# Fitting an antibody to ribosomal protein uS19

One leucine in a helix of the small ribosomal subunit protein uS19 offers a binder both a nonpolar side chain to lean against and a backbone to hydrogen-bond with. Here we compare variants of an antibody Fv modelled on the surface around it. Every structure and outcome below reflects how a computational model sees the interface, and none is a laboratory measurement.

Target sequence: MAKEIQFRGKELDELSSMSIKEFSQLLASRERRKINRGFTEAEKRLIEKVKKKDFVKTHCRDMIVLPVFVGKKLGIYNGKEFVSIQVTSEMLGHRLGEFVPTRKQVKHNSPGIGATKSTAHASVK

Starting Fv: VH: QITLKESGPTLVKPTQTLTLTCTFSGFSLSSYFLIFSWIRQPPGKALEWLASILSPRAQAYNPSLKSRLTVTKDTSKNQVVLTMTNMDPVDTATYYCARTKKLAFYYWGQGTLVTVSS VL: DIQMTQSPSSLSTSVGDRVTITCRASQDIGNHLAWYQQKPGKAPKLLIYDADKLQSGVASRFSGSGSGTDFTFTISSLQPEDVATYFCQQGESIPFTFGQGTKLEIK

This is the structural model for those sequences.
Amino acid sequence: MAKEIQFRGKELDELSSMSIKEFSQLLASRERRKINRGFTEAEKRLIEKVKKKDFVKTHCRDMIVLPVFVGKKLGIYNGKEFVSIQVTSEMLGHRLGEFVPTRKQVKHNSPGIGATKSTAHASVK
Amino acid sequence: QITLKESGPTLVKPTQTLTLTCTFSGFSLSSYFLIFSWIRQPPGKALEWLASILSPRAQAYNPSLKSRLTVTKDTSKNQVVLTMTNMDPVDTATYYCARTKKLAFYYWGQGTLVTVSS
Amino acid sequence: DIQMTQSPSSLSTSVGDRVTITCRASQDIGNHLAWYQQKPGKAPKLLIYDADKLQSGVASRFSGSGSGTDFTFTISSLQPEDVATYFCQQGESIPFTFGQGTKLEIK
Repeated sequence: MAKEIQFRGKELDELSSMSIKEFSQLLASRERRKINRGFTEAEKRLIEKVKKKDFVKTHCRDMIVLPVFVGKKLGIYNGKEFVSIQVTSEMLGHRLGEFVPTRKQVKHNSPGIGATKSTAHASVK
Repeated sequence: QITLKESGPTLVKPTQTLTLTCTFSGFSLSSYFLIFSWIRQPPGKALEWLASILSPRAQAYNPSLKSRLTVTKDTSKNQVVLTMTNMDPVDTATYYCARTKKLAFYYWGQGTLVTVSS
Repeated sequence: DIQMTQSPSSLSTSVGDRVTITCRASQDIGNHLAWYQQKPGKAPKLLIYDADKLQSGVASRFSGSGSGTDFTFTISSLQPEDVATYFCQQGESIPFTFGQGTKLEIK
């Protein structure tokens, strides 16, 4: 079992106090523009759910990892099932789908696709 | 009490690469959650923002200098590192690191003067 | 880039006087403006953030106002220790930019 970063309540409070404006200034232009245009209703519901729960399932693969998500566990839909990941600070600014590859039946795919349903860790380049 | 301290060479030759390290302490939280910035001030001139970093995918650079700048954060050492390539005499300045919060620079190091000359 | 234009560039006045410094942004920055004090050989010190909010530990004689493009910094009653250069800074968009400064002296 790999080491997981655990966040205490005070650390999460500090990240939550960072405004979306403040965070967006550090992002690449595509992600900044998505924030400026606004989130979909499903994405807004995801934000509200993660404020209240420690584990949330979602289909929102295009969602940007926001400060409020850090320290939460998310089930990300891969086209077939929800794959659980632990959200870490290194994942800030990525899209959720980056950590869970889509699953399609392909005859030529090798076993051992990087992010898997049971062992996904946030691994950023 | 919160401290930030810049360290690195005070004299570099034109074309050389500058590496500055900001060492910080006194924060009650892990630096994973803190934004740090580099700002410079040429003698007698206005402050110029260079870069800010929160995380590997959340970092920003002054567009006019972006090709020359790299900022990294090593939370295990409580350090933020600035690398600036191809130094020129016009880059002579005092270099500061700062804790960034609410779109402003709340805590500053003392700064380090870097002179670029032959 | 958002240009920050300060005026005056220098100011000489007496202890106890009211001091006013202005800062104009080349485009709307909402309330994302900060004011700093810098003494010779020292790092800047944050005085005001969000245009009008006083930073912790800063004397109440300092204040800020304005929004959009026009901002004002005020020292209600100048003290000897207030001799410094004062800068505004916008945080609305990168690159974050600073005014050229106002050098404040006592007659």

HC and LC mark the antibody's heavy and light chains, each numbered sequentially rather than by an antibody scheme. Residues without a chain label belong to the target.

That leucine is L26. At the start, HC I35, HC L54 and HC A60 surround it, while HC Q59 pairs with its backbone. CDR-H1 also reaches E11 and E14, CDR-H2 extends to H94 and E98, and CDR-H3 and the light chain together meet K21, E22 and Q25. Each step modifies the running best and is compared with it.

## The heavy chain around S89 and E90

Step 1 makes the change HC S55T, and predicted affinity stays about the same. Serine only grazes S89 and L92, as does threonine with its extra methyl group. Nearby, HC L54 loses contact with L92 and HC P56 with E90, at no evident cost. The starting design remains the running best.

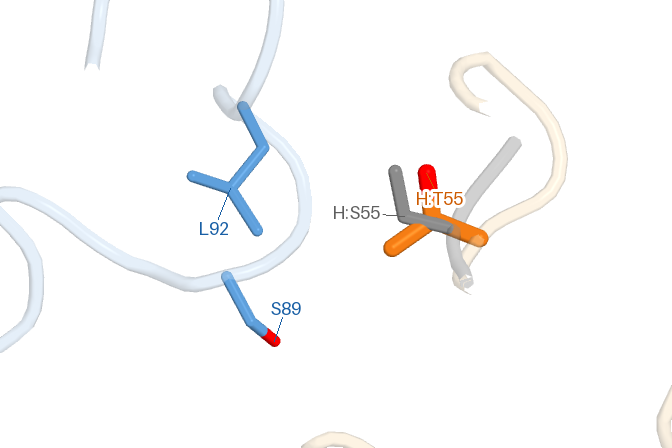
HC S55T beside S89 and L92, with the old side chain in gray, the new one in orange and target residues in blue. Each close-up shows one of several predicted models, with close polar atoms joined by dashes; some don't hold up in repeat predictions, and the text doesn't count them.

Step 2, HC Y32G, gives a better predicted binder. The tyrosine rests against E90, whereas glycine, having no side chain, merely brushes S89. Its neighbour HC F33 gains contact with V70. Removing the ring, or freeing the backbone, may let CDR-H1 settle closer to this nonpolar surface. The change is carried forward.

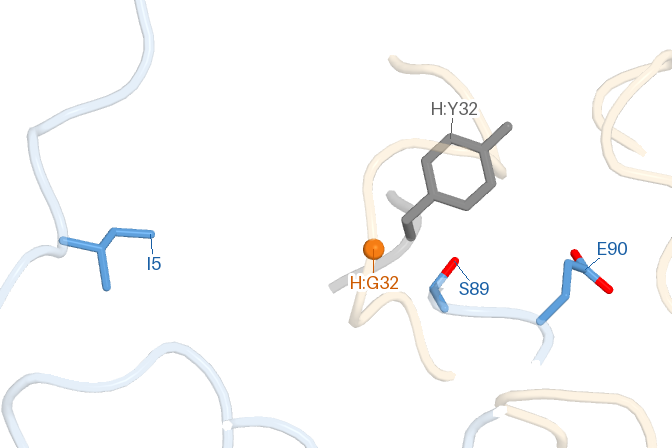
HC Y32G with target residues I5, S89 and E90.

In step 3, HC P56R leaves predicted binding essentially unchanged. In this comparison, proline and arginine alike make only glancing contact with E90 and H94. Arginine could in principle pair with the glutamate, but no salt bridge appears, and elsewhere LC H32 loses its contact with K21. Proline stays.

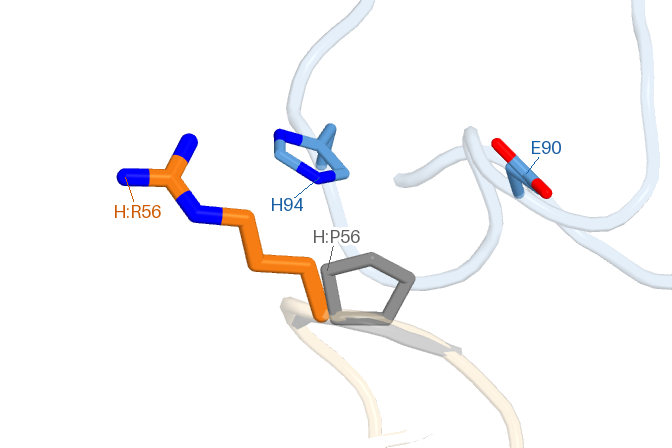
HC P56R near E90 and H94.

## The surface spanning M18, L26 and L92

Step 4 introduces HC I35Y, which is predicted to weaken binding. Both side chains lie against M18, E22 and L26, so the larger one finds no new partner, while HC F33 loses V70. A bulky ring with a polar tip may fit here less comfortably than isoleucine and disturb the adjoining loop. The change is dropped.

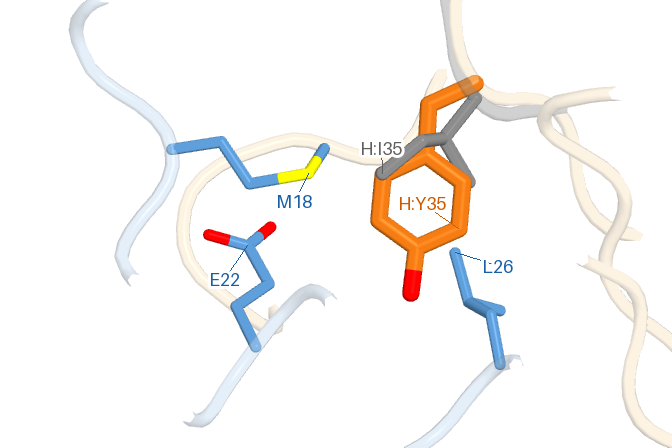
HC I35Y against M18, E22 and L26, with the old binder laid onto the new pose.

Step 5 combines HC S55N with LC H32N, and predicted affinity decreases. In the running best, HC S55 is more engaged than at the start, nestling against E90 and L92 and hydrogen-bonding to the L92 backbone. Asparagine bonds to the backbones of S89 and L92 but gives up that close fit. LC H32 leans on K21, whereas LC N32 has no stable partner.

Elsewhere, HC R57 gains a hydrogen bond to H94 and HC L54 loses L26. The lost packing may outweigh the added hydrogen bonding, though we cannot divide the cost between the changes. Neither is kept.

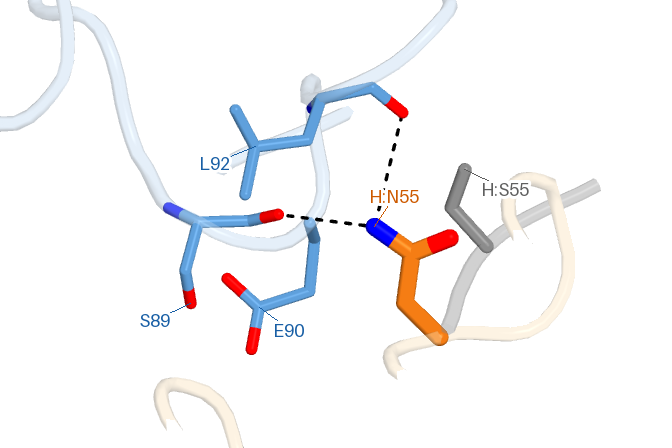
HC S55N with S89, E90 and L92.

With HC A58Y and HC K102N together in step 6, predicted affinity is far lower. HC A58 only skims L26, L27 and L92, while tyrosine presses against them and bonds to the L92 backbone. HC N102 preserves the backbone hydrogen bond that lysine makes to E22.

The antibody also shifts on the target. HC L34 gains contact with E14 and HC R57 bonds to H94, but HC F33 leaves V70, HC L54 leaves L92, and HC S55 loses its bond to the L92 backbone. The tyrosine plausibly makes its contacts at its neighbours' expense, although removing the lysine's charge may also matter. The running best stands.

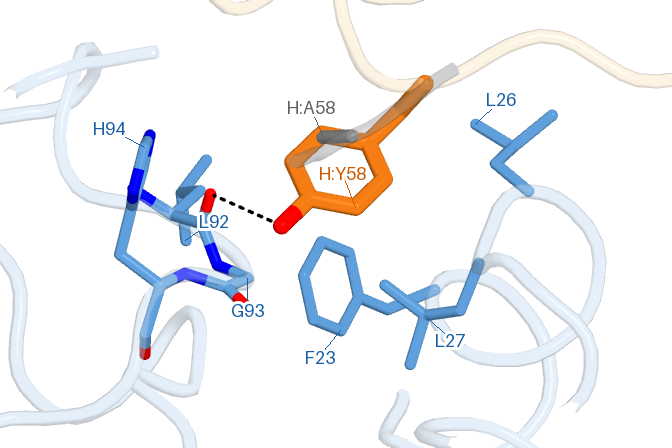
HC A58Y among F23, L26, L27, L92, G93 and H94.

Step 7 is HC Q59K, and predicted affinity increases. Glutamine and lysine make the same backbone-to-backbone hydrogen bond with L26, so the contacts do not explain the gain. Added positive charge might suit a site bearing several glutamates, but that is conjecture. HC Q59K joins HC Y32G in the running best.

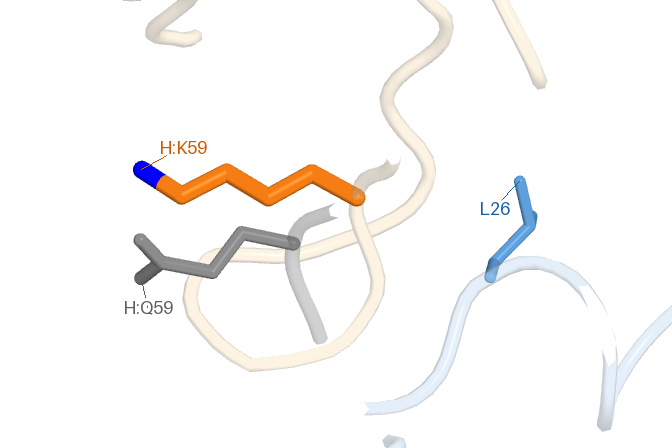
HC Q59K next to L26.

Step 8, HC L54Y, yields a much poorer predicted binder. The leucine sits in a hydrophobic cluster formed by M18, F23, L26 and L92. The tyrosine variant cannot be placed reliably on the target, so there are no new contacts to interpret. A reasonable inference is that the cluster has little room for a rigid ring and little to offer its hydroxyl group. Leucine is retained.

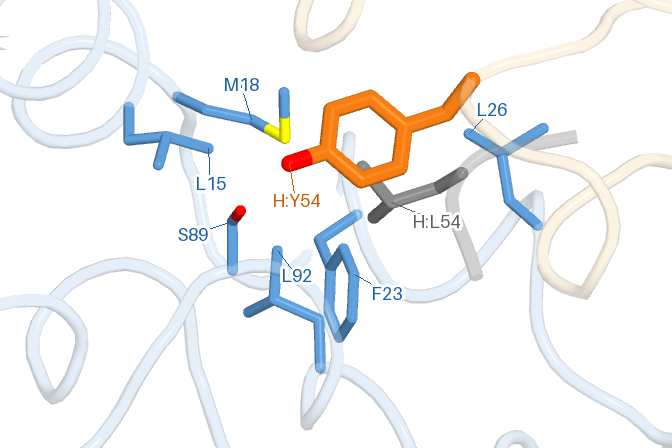
HC L54Y with L15, M18, F23, L26, S89 and L92.

## CDR-H1 and the neighbouring nonpolar surface

Step 9 pairs HC F33L with HC S55T, and the variant is predicted to bind more weakly. In the running best, HC F33 spans L15, M18, P67, V70 and L92. Leucine keeps L15 but otherwise lies toward F7 and E11. HC T55 only grazes S89 and L92, lacking the serine's snug fit and its bond to the L92 backbone.

HC P56 also loses E90, while hydrogen bonds appear from HC R57 to H94 and from the LC I94 backbone to Q25. Threonine makes little difference in step 1, but the serine there has less to lose, so either change could be responsible here. The pair is not kept.

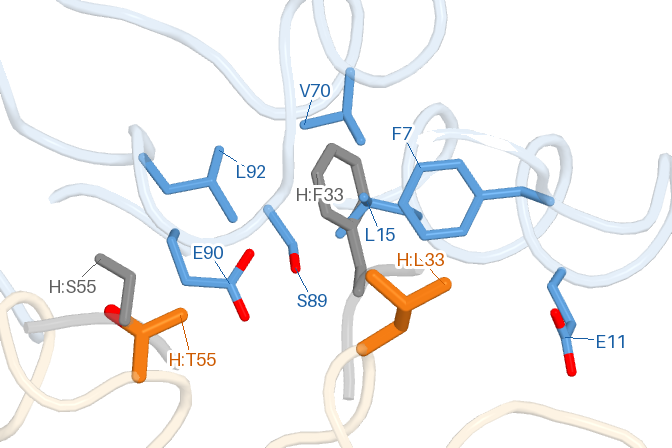
HC F33L and HC S55T with F7, E11, L15, V70, S89, E90 and L92.

After HC L34V in step 10, predicted affinity is much as before. Leucine scarcely reaches E14, and the shorter valine makes no lasting contact, while HC L29 picks up E14. This position seems to contribute little directly to the interface, and the running best keeps its leucine.

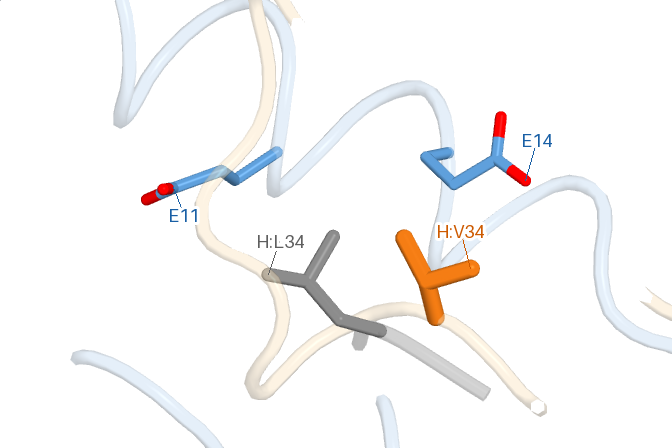
HC L34V near E11 and E14.

Step 11 brings HC L54F, which is predicted to weaken binding greatly. Phenylalanine still meets F23, L26 and L92 but trades M18 for L15. The effects spread: HC A58 gains F23, HC L103 gains Q25, and the LC I94 backbone bonds to Q25. Meanwhile, the backbone bonds from HC K102 to E22 and from LC E92 to K21 disappear, as does the contact between LC H32 and K21.

Phenylalanine has no hydroxyl, so polarity cannot account for both this result and step 8. Size and shape are the likelier common cause, with an aromatic ring unsettling a fit that leucine allows. The change is discarded.

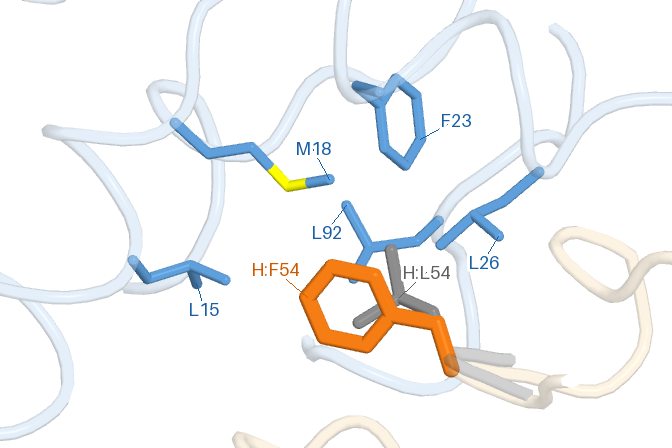
HC L54F among L15, M18, F23, L26 and L92.

In step 12, HC F27W has no appreciable effect on predicted affinity. Neither aromatic side chain holds a contact with the target, so the larger ring adds nothing to the interface. The running best is unchanged.

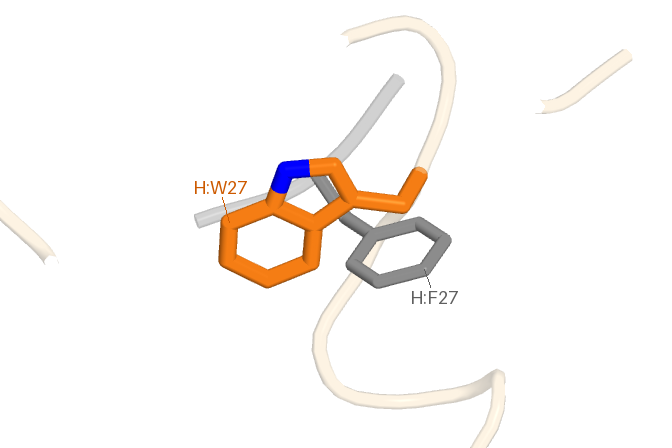
HC F27W, with the old binder laid onto the new pose and no target residue near enough to draw.

## The flanks at E14, V70 and Q25

Step 13 combines HC F33L with HC R99N, and the variant is predicted to bind more tightly. Of the phenylalanine's partners, leucine retains P67 and V70 and gives up L15, M18 and L92. HC R99 forms a salt bridge with E14, whereas asparagine has no persistent target contact.

These losses do not explain the improvement. Perhaps the arginine costs more in crowding or lost hydration than its salt bridge returns. Notice too that HC L33 lies against a different patch than in step 9, suggesting that its placement depends on the accompanying change. Neither change is tested alone, so the credit belongs to the pair, and both are carried forward.

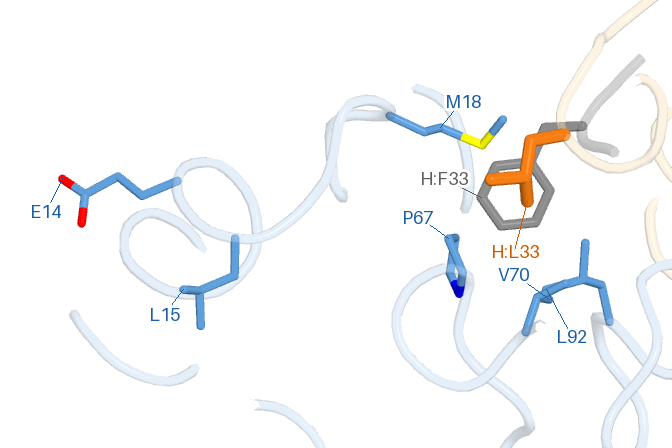
HC F33L with E14, L15, M18, P67, V70 and L92.

Step 14 makes LC F96Y, and predicted affinity holds roughly level. Both rings lie against Q25, and tyrosine adds a hydrogen bond to it. Such a bond may do little more than replace bonds to water, which would fit the outcome. Phenylalanine stays.

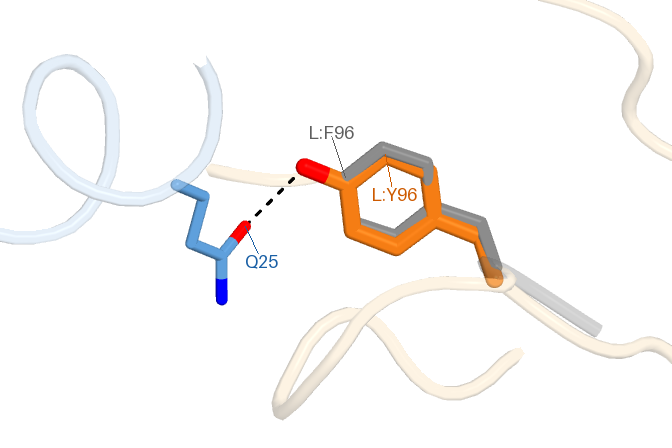
LC F96Y beside Q25.

## The interface as a whole

The overall best is the design from step 13, carrying HC Y32G, HC F33L, HC Q59K and HC R99N. It is a far better predicted binder than the start, and its interface is modelled with confidence.

Final Fv: VH: QITLKESGPTLVKPTQTLTLTCTFSGFSLSSGLLIFSWIRQPPGKALEWLASILSPRAKAYNPSLKSRLTVTKDTSKNQVVLTMTNMDPVDTATYYCANTKKLAFYYWGQGTLVTVSS VL: DIQMTQSPSSLSTSVGDRVTITCRASQDIGNHLAWYQQKPGKAPKLLIYDADKLQSGVASRFSGSGSGTDFTFTISSLQPEDVATYFCQQGESIPFTFGQGTKLEIK

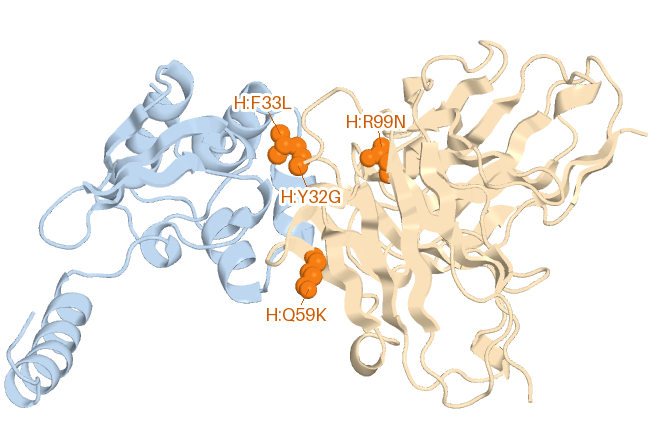
The whole final complex, with the target in pale blue, the binder in pale orange and side chains that differ from the start as orange spheres.

At the centre of this site, the predictions favor medium-sized aliphatic side chains: HC L54 among M18, F23, L26 and L92, and HC I35 against M18 and L26. Beside them, they favor glycine at HC 32, and leucine at HC 33 against P67 and V70 when it comes with asparagine at HC 99.

Polar contacts surround this centre. The small HC S55 bonds to the L92 backbone, HC R57 pairs with E98, and HC 59, where lysine is preferred to glutamine, bonds backbone to backbone with L26. Along the helix, the HC K102 backbone holds E22, LC H32 and the acidic LC E92 meet K21, and either phenylalanine or tyrosine at LC 96 covers Q25.

The predictions argue most clearly against aromatic rings at HC 54 and tyrosine at HC 35 or HC 32. Tyrosine at HC 58 and replacements for HC S55 or LC H32 also deserve caution, although that evidence comes from paired changes. Overall, they favor compact side chains that let the loops sit together on the nonpolar surface over larger ones that add contacts while displacing their neighbours'.